Mutating a nanobody against an Escherichia coli PapB/FocB family regulator

The target is a PapB/FocB family fimbrial expression transcriptional regulator from Escherichia coli.

Target sequence: MCKDDTKCCPKINSNELYPGGVDEKHFLLLVSIAPIYSVNVYKSLRAYFVEGRSRRYICDNYKINNGYLTVSINKINNLHRSLIRILRYYV

Starting nanobody, numbered sequentially along the chain: QVQLVESGGGLVQAGGSLRLSCAASGSISYILFMGWYRQAPGKQRELVAAINRAGAPDYADSVKGRFTISRDNAKNTVYLQMNSLKPGDTAVYYCNLIAVSDDDAGEYWGQGTQVTVSS

Predicted complex (target, then binder):
């Protein structure tokens, strides 16, 4: 365990992926680790994480309801948090 | 680099059938989705069918029951069997691959193949 909080990884503010804040290649690598999604769910999540579209826009333009979109977003963020927590064992 | 080679388009009478093929080659580590989109003149490109790694298909409502997507994992090839074709199916059909290669990750497109359904 790190004794110096300023040097310890992962950083707390990186525990969540924000809309539009995810690089396309990073997003696709995350999805490659996650369970296989339908292409519609994949594109919905890409619109959220990569393009920064609102949840309303996504529900209006894709065949996805807000509840399922929320579950899907949470799956990606949970994967992201897990990756941050185990990163120190690989670097 | 990933390359997509499409075949099988052409002219067919209404009620007829065509089979499209698309072979993906190159340094591909993992394919998330393979699929087909189409675009008619003056319209937006739309999903026709996609198939995930496990072989589960997803279809546009307008083609359900008439089109069947399949894949051959050994050949990295996706097929679209198009039956009971209608004039409204006339479009350029594009092969699509969403994949991770050894060096990169991305979405890849074929050049498109014309399908024309005469009435």
């Amino acid at each position: 365990m790190c004794k110096d909080d300023t040097k310890c990884c992962p950083k707390i503010n990186s525990n969540e992926l924000y809309p539009g804040g995810v690089d396309e290649k990073h997003f696709l690598l995350l999805v490659s680790i996650a369970p296989i999604y339908s292409v519609n769910v994949y594109k919905s999540l890409r619109a959220y994480f990569v393009e920064g579209r609102s949840r309303r826009y996504i529900c209006d333009n894709y065949k996805i309801n807000n509840g399922y979109l929320t579950v899907s977003i949470n799956k990606i963020n949970n994967l992201h948090r897990s990756l941050i927590r185990i990163l120190r064992y690989y670097v | 680099q990933v390359q997509l080679v499409e075949s099988g388009g052409g002219l067919v009478q209404a009620g007829g059938s065509l089979r499209l093929s698309c072979a993906a080659s190159g340094s591909i580590s993992y394919i998330l989705f393979m699929g087909w989109y189409r675009q008619a003149p003056g319209k937006q490109r739309e999903l026709v069918a996609a198939i995930n790694r496990a072989g589960a298909p997803d279809y546009a409502d307008s083609v359900k029951g008439r089109f069947t997507i399949s894949r051959d994992n050994a050949k990295n090839t996706v097929y679209l069997q198009m039956n009971s074709l209608k004039p409204g199916d006339t479009a350029v059909y594009y092969c699509n691959l969403i994949a991770v290669s050894d060096d990169d990750a991305g979405e890849y497109w074929g050049q498109g193949t014309q399908v024309t359904v005469s009435s």

All structures and effects described here are computed predictions about the binding interface, not measurements.

Round 1 gives the binder Phe33Arg, Arg53Lys and Ile98Leu. Phe33 in CDR1 lies against target Tyr37, Ser38, Val39 and Tyr42, Ile98 in CDR3 also meets that Tyr42, and Arg53 in CDR2 has no steady partner. The changes greatly decrease predicted affinity, so the starting design remains the reference. No reliable bound structure emerges, possibly because a charge replaces a ring in a largely nonpolar patch.

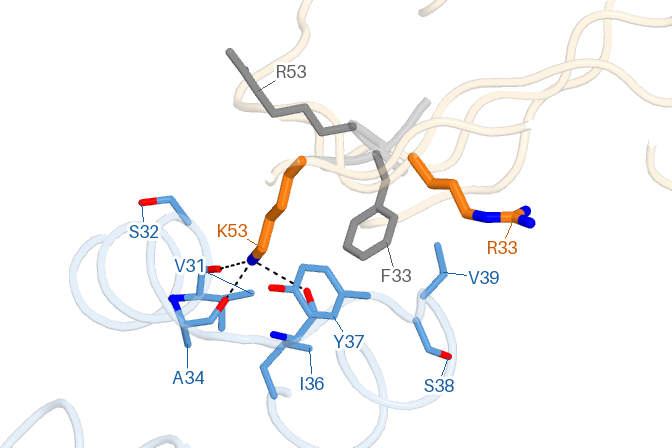
Arg53Lys and Phe33Arg near target Ser32, Tyr37 and Val39, with old side chains gray, new ones orange and target residues blue. These views use one predicted model apiece and draw its polar contacts as dashes; the text follows the consensus of the predictions, so the two can differ.

Round 2 pairs Phe33Arg with Tyr30Ile, replacing a CDR1 ring that rests on target Ser32. Predicted affinity goes down sharply, and the binder again cannot be placed with confidence. The shared Phe33Arg is the natural suspect, although neither round isolates it.

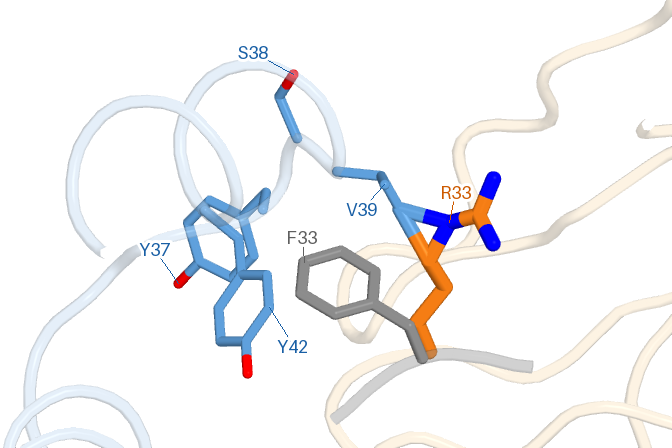
Phe33Arg beside target Tyr37, Ser38, Val39 and Tyr42.

Round 3 combines Arg53His with Glu107Leu. Of the old residues, only Glu107 in CDR3 has a steady contact, a salt bridge to target Lys43. The pair appears to compromise predicted binding severely, leaving no dependable complex. Loss of the charge pair is the simplest explanation.

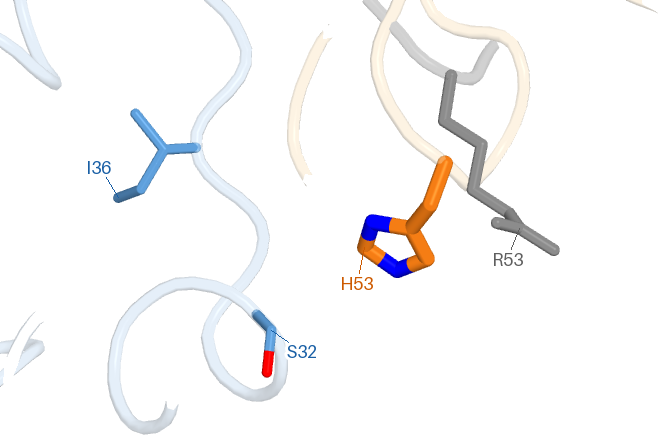
Arg53His near target Ser32 and Ile36.

Round 4 makes Asp104Arg and Ala105Glu in CDR3, where Asp104 forms a salt bridge with target Lys25 and Ala105 sits against target Leu28. The variant outperforms the reference in predicted binding, and both mutations are carried forward. Both new residues only graze target Leu28, with Arg104 also brushing target Glu24. However, binder Val100 moves from target Leu29 to Leu28, and binder Ser101 and Asp103 gain backbone hydrogen bonds to target Lys25. The benefit may come from the loop settling differently.

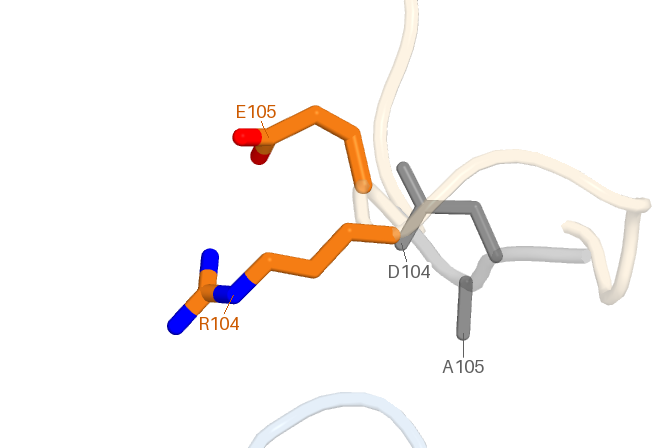
Ala105Glu and Asp104Arg, with the old binder laid onto the new pose.

Round 5 tests Leu32Phe at a CDR1 position touching target Val31 and Ser32. The change decreases predicted affinity. The ring keeps both partners and adds target Leu28 and Tyr42, but the hydrogen bonds from binder Asn52, Ser101 and Asp103 disappear. Binder Glu105 gains a salt bridge to target Arg46 while approaching the like charge of target Glu24. The extra bulk seems to buy packing at the expense of polar contacts elsewhere.

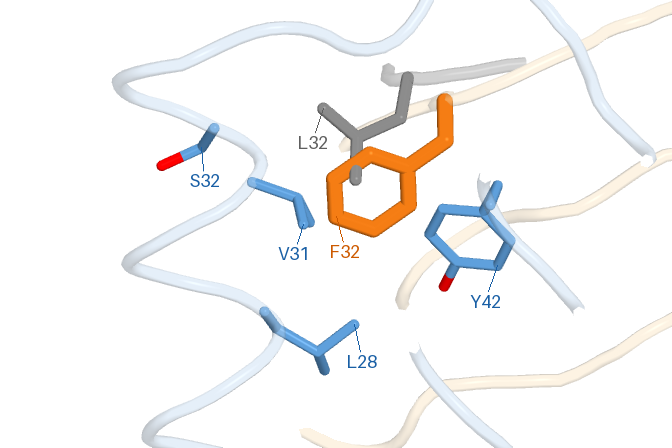
Leu32Phe among target Leu28, Val31, Ser32 and Tyr42.

Round 6 introduces Arg53Met, Glu105Asp and Glu107Gln. In the reference, Arg53 now hydrogen bonds to the backbone of target Ser32, Glu105 grazes target Leu28, and Glu107 pairs with target Lys43. Predicted affinity goes down. Met53 has no lasting contact, Asp105 brushes target Glu24, and neutral Gln107 only just reaches the lysine. New hydrogen bonds from binder Tyr30 and Asp58 apparently do not repay the lost salt bridge and hydrogen bonds.

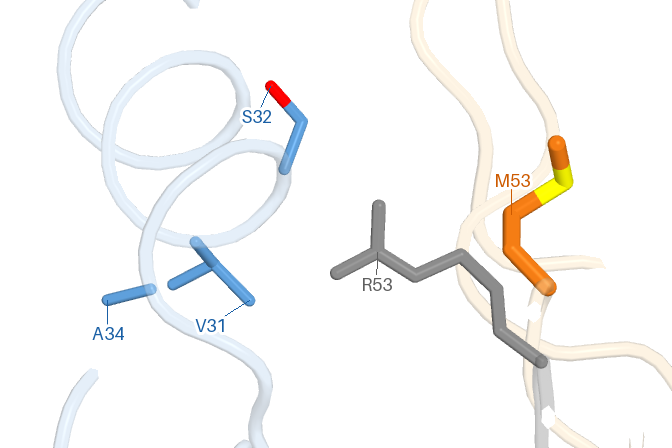
Arg53Met near target Val31, Ser32 and Ala34.

Round 7 makes Phe33Tyr and Val100Phe, enlarging the ring against target Tyr37, Ser38, Val39 and Tyr42 and the side chain against target Leu28. The pair appears to weaken predicted binding. Tyr33 loses target Tyr37, while Phe100 spreads over target Leu28, Leu29 and Ser32, and binder Ser101 loses its hydrogen bond. Either larger residue may disturb the fit.

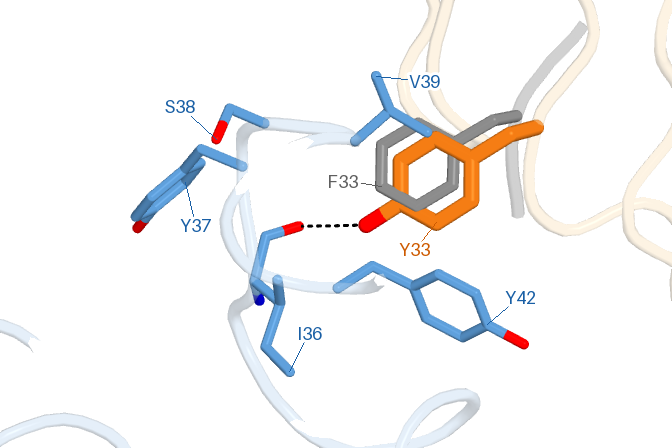
Phe33Tyr beside target Ile36 through Val39 and Tyr42.

Round 8 combines Phe33Arg, Val100Thr and Ser101Phe, altering the same two packing residues and a backbone partner of target Lys25. Predicted binding falls far below the reference. With no trustworthy complex the cause is uncertain, but two nonpolar contact residues have become more polar at once.

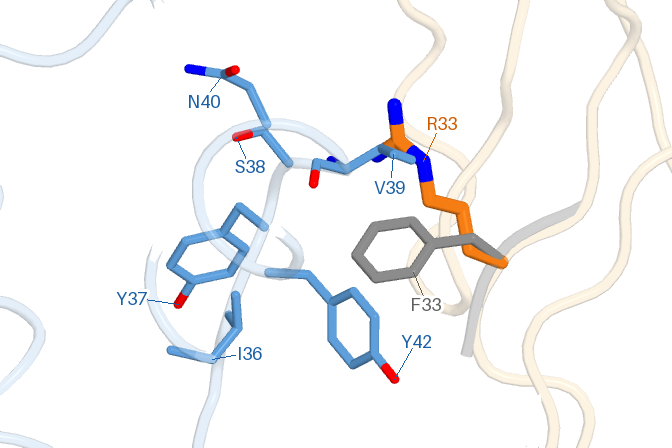
Phe33Arg near target Ile36 through Asn40 and Tyr42, with the variant laid onto the earlier design's pose.

Round 9 tries Phe33Ser, Arg53Asn and Asp103Glu, whose original residues contact the target's Val39 patch, Ser32 and Lys25, respectively. The changes greatly decrease predicted affinity, and no convincing pose is found. Serine is probably too small to cover the surface that phenylalanine does, though the other mutations may contribute.

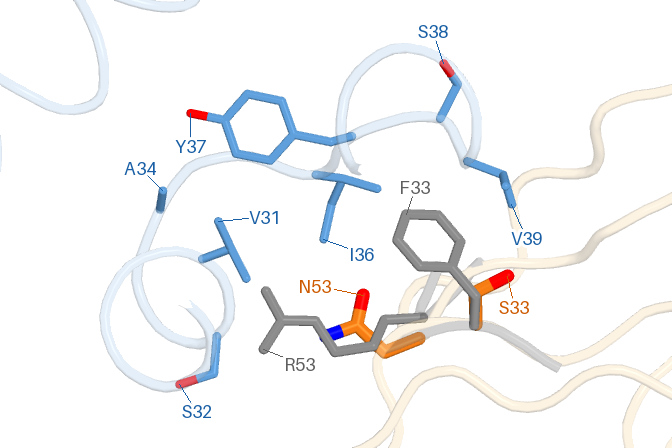
Phe33Ser and Arg53Asn near target Ser32, Tyr37 and Val39.

Round 10 makes Asn52Ser, Arg53Tyr and Arg104Pro. Asn52 and Arg53 in CDR2 hydrogen bond to the target backbone at Tyr37 and Ser32, while Arg104 skims target Glu24 and Leu28. Predicted affinity stays about the same, and the reference is kept. Ser52 and Pro104 make only faint contacts and Tyr53 no steady one, but binder Phe33 gains target Ile36 and framework Leu47 gains target Val39. This packing may offset the lost hydrogen bonds, and neither arginine seems essential.

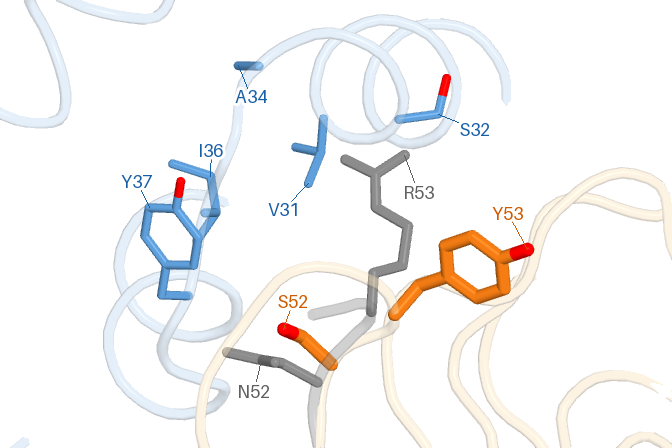
Arg53Tyr and Asn52Ser near target Ser32, Ile36 and Tyr37.

Round 11 tests Ser101Asp, at a residue with a backbone hydrogen bond to target Lys25. The mutation appears to compromise predicted binding. An acid might be expected to pair with that lysine, yet Asp101 holds no steady contact. A side chain can influence loop shape, which may be how this one costs a backbone bond.

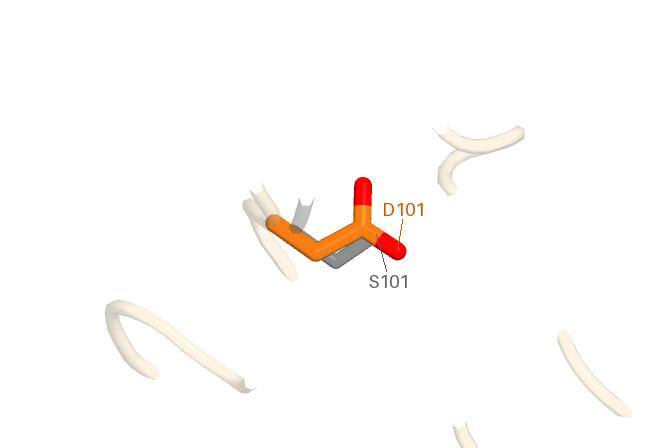
Ser101Asp in the binder.

Round 12 introduces Tyr30Arg, Leu32Met and Ile98Ser. Tyr30 rests on target Ser32, Leu32 on target Val31 and Ser32, and Ile98 on target Tyr42. The variant underperforms the reference in predicted binding. Arg30 hydrogen bonds to the backbone of target Ser32, and Met32 and Ser98 keep the old partners. Serine's smaller nonpolar surface may matter, as may a new approach of binder Glu107 to the negative target Glu24.

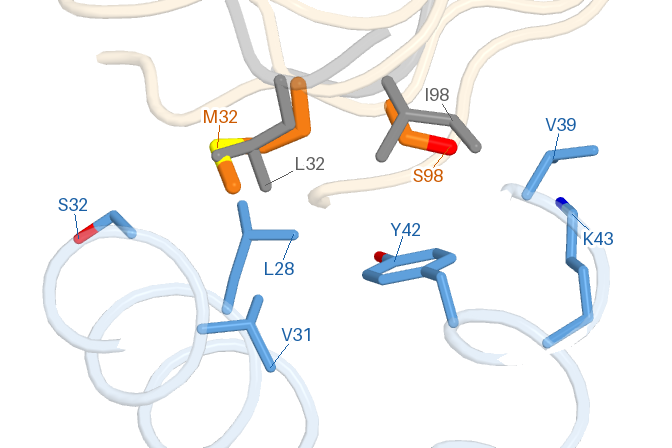
Leu32Met and Ile98Ser near target Val31, Ser32 and Tyr42.

Round 13 tests Asp103Gly, at the other CDR3 residue with a backbone hydrogen bond to target Lys25. The change increases predicted affinity and joins the reference. Gly103 hardly touches the lysine, and the pose shifts. Binder Leu32 leaves target Val31 and Ser32 for Tyr42, binder Tyr30 leaves target Ser32, and target Ile36 gains packing from binder Phe33 and a backbone hydrogen bond from binder Asn52. Glycine's flexibility, or the removal of a charge, plausibly permits this seating.

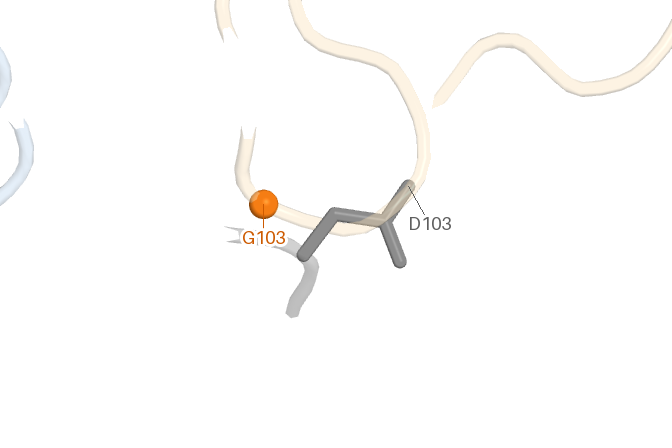
Asp103Gly in the binder.

Round 14 pairs Asn52Tyr with Glu105Gly. Asn52 bonds to the backbone of target Ile36, while Glu105 now has a salt bridge to target Arg46, a hydrogen bond to target Tyr42 and a backbone hydrogen bond to target Glu24. Predicted affinity drops steeply, with no reliable complex. Glycine cannot supply the glutamate's side-chain contacts, and tyrosine may crowd the asparagine's site.

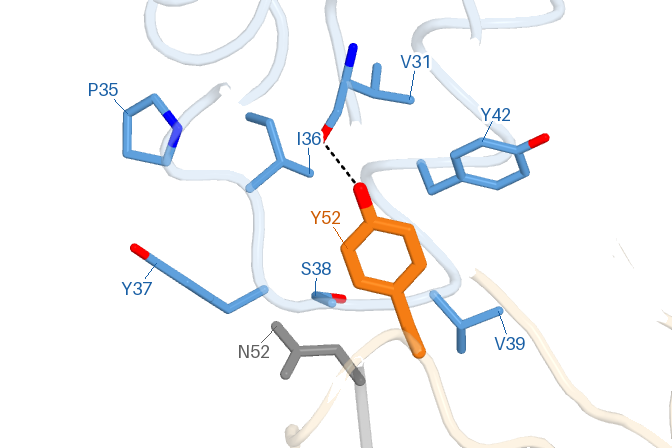
Asn52Tyr beside target Pro35, Ile36 and Tyr37.

Round 15 makes Ala50Tyr and Glu107Tyr. Ala50 in CDR2 just reaches target Val39, and Glu107 pairs with target Lys43. The mutations appear to weaken predicted binding. Each tyrosine lies against its predecessor's partner, but the salt bridge is gone, suggesting that added packing does not replace the charge pair.

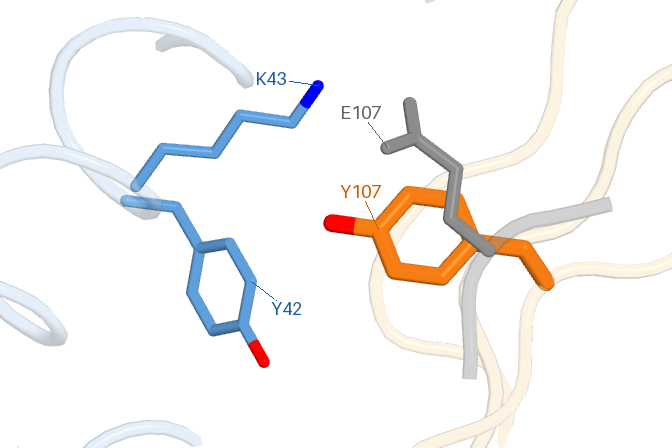
Glu107Tyr beside target Tyr42 and Lys43.

Round 16 combines Val100Ser and Arg104Asn, where Val100 sits on target Leu28 and Arg104 grazes target Glu24. Predicted binding is far poorer than that of the reference. Neither new residue keeps a steady contact, binder Leu32 returns to target Val31 and Ser32, and binder Glu105 loses its backbone hydrogen bond. Since position 104 accepts proline in round 10, losing the valine's nonpolar contact is the likelier cause.

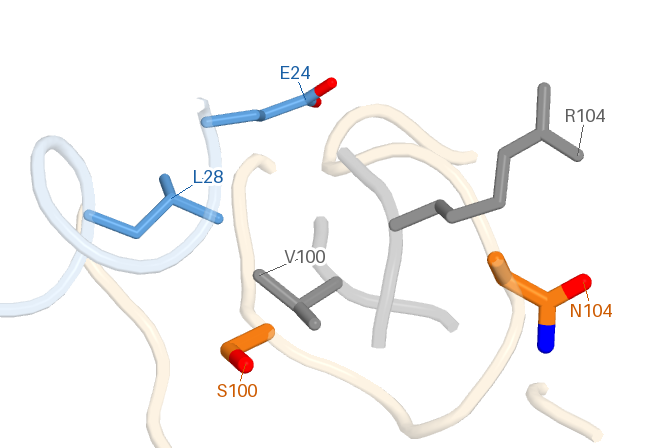
Val100Ser and Arg104Asn near target Glu24 and Leu28.

Round 17 makes Phe33Leu and Glu105Leu. Phe33 covers target Ile36, Ser38, Val39 and Tyr42, and Glu105 engages target Glu24, Tyr42 and Arg46. The changes greatly decrease predicted affinity, and the binder has no well-defined placement. Leucine offers neither a flat ring nor a carboxylate, and either loss could be responsible.

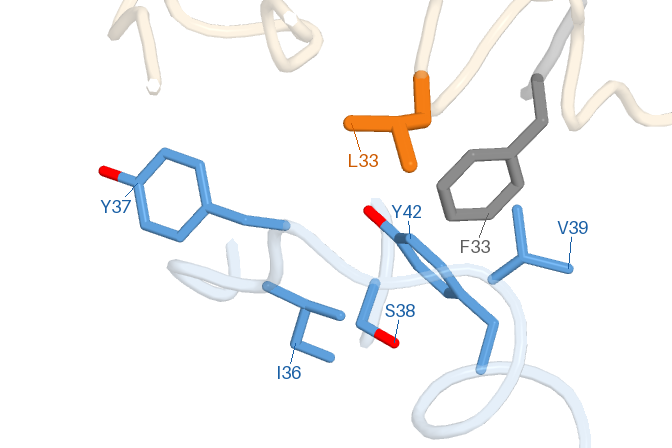
Phe33Leu beside target Ile36 through Val39 and Tyr42.

Round 18 tries Phe33His, Asp58Glu and Ile98Tyr. Around the patch that Phe33 covers, Asp58 in CDR2 lightly touches target Tyr37 through Val39, and Ile98 skims target Val39, Tyr42 and Lys43. Predicted affinity goes down sharply, with no dependable structure to show why. A more polar ring at 33 and crowding at 98 are both plausible causes.

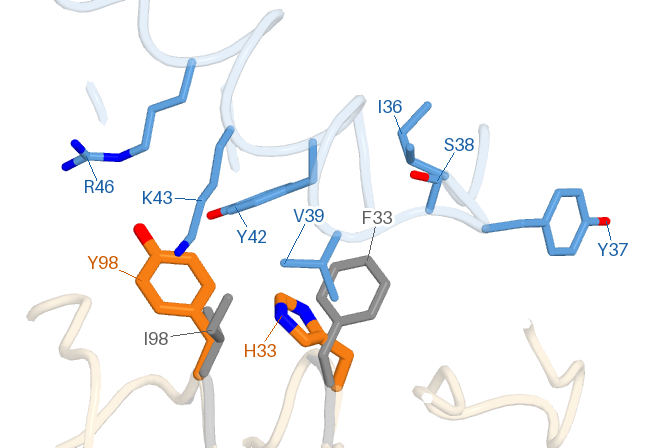
Phe33His and Ile98Tyr near target Val39, Tyr42 and Lys43, with the variant laid onto the earlier design's pose.

Round 19 introduces Ala54Glu and Ala56Ile in CDR2 and Gly106Tyr in CDR3. Only Ala56 has a steady partner, target Tyr37. The trio appears to boost predicted binding and is carried forward. Glu54 meets target Pro35, Ile56 keeps target Tyr37, and Tyr106 has no lasting contact. Binder Glu105 also no longer sits close to the charge of target Glu24. Broader CDR2 packing and reduced repulsion may both help, but no single mutation can be credited.

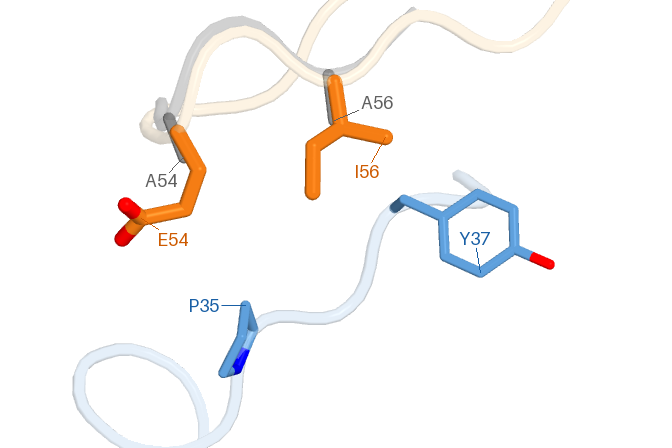
Ala56Ile and Ala54Glu beside target Pro35 and Tyr37.

The best design carries Ala54Glu, Ala56Ile, Asp103Gly, Asp104Arg, Ala105Glu and Gly106Tyr. Its predicted binding is far better than that of the starting nanobody, and its interface is modelled with moderate confidence.

Final sequence: QVQLVESGGGLVQAGGSLRLSCAASGSISYILFMGWYRQAPGKQRELVAAINREGIPDYADSVKGRFTISRDNAKNTVYLQMNSLKPGDTAVYYCNLIAVSDGREYEYWGQGTQVTVSS

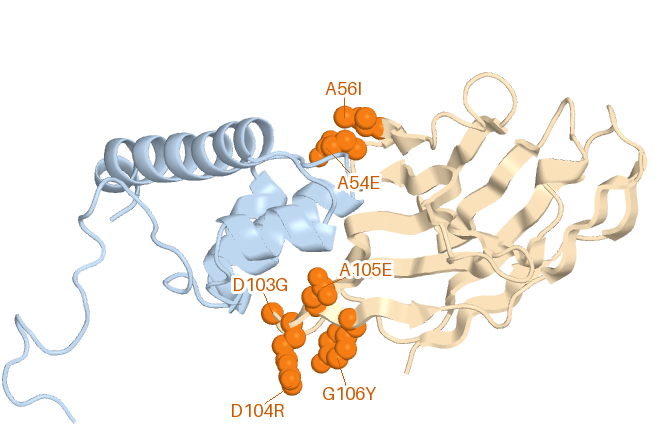
The whole final complex, with the target pale blue, the binder pale orange and side chains that differ from the start as orange spheres.

Against this target, the predictions favor a nonpolar core supported by two acids. The core is binder Phe33, against target Ile36 through Val39 and Tyr42, aided by medium-sized aliphatic residues: binder Leu32 on target Tyr42 and binder Val100 on target Leu28. The acids are binder Glu105 and Glu107, paired with target Arg46 and Lys43. Every variant that replaces Phe33, Val100 or either glutamate fares worse, although always alongside other mutations.

Along the target loop from Pro35 to Ser38, the favored binder offers a hydrogen bond from Asn52 and packing from Glu54, Ile56 and Asp58. In its CDR3, glycine is preferred to aspartate at 103, and serine to aspartate at 101. The predictions argue against large rings at binder positions 32 and 100, polar residues at 33 and 100, and removing the charge at 105 or 107, even where the substitution adds contacts.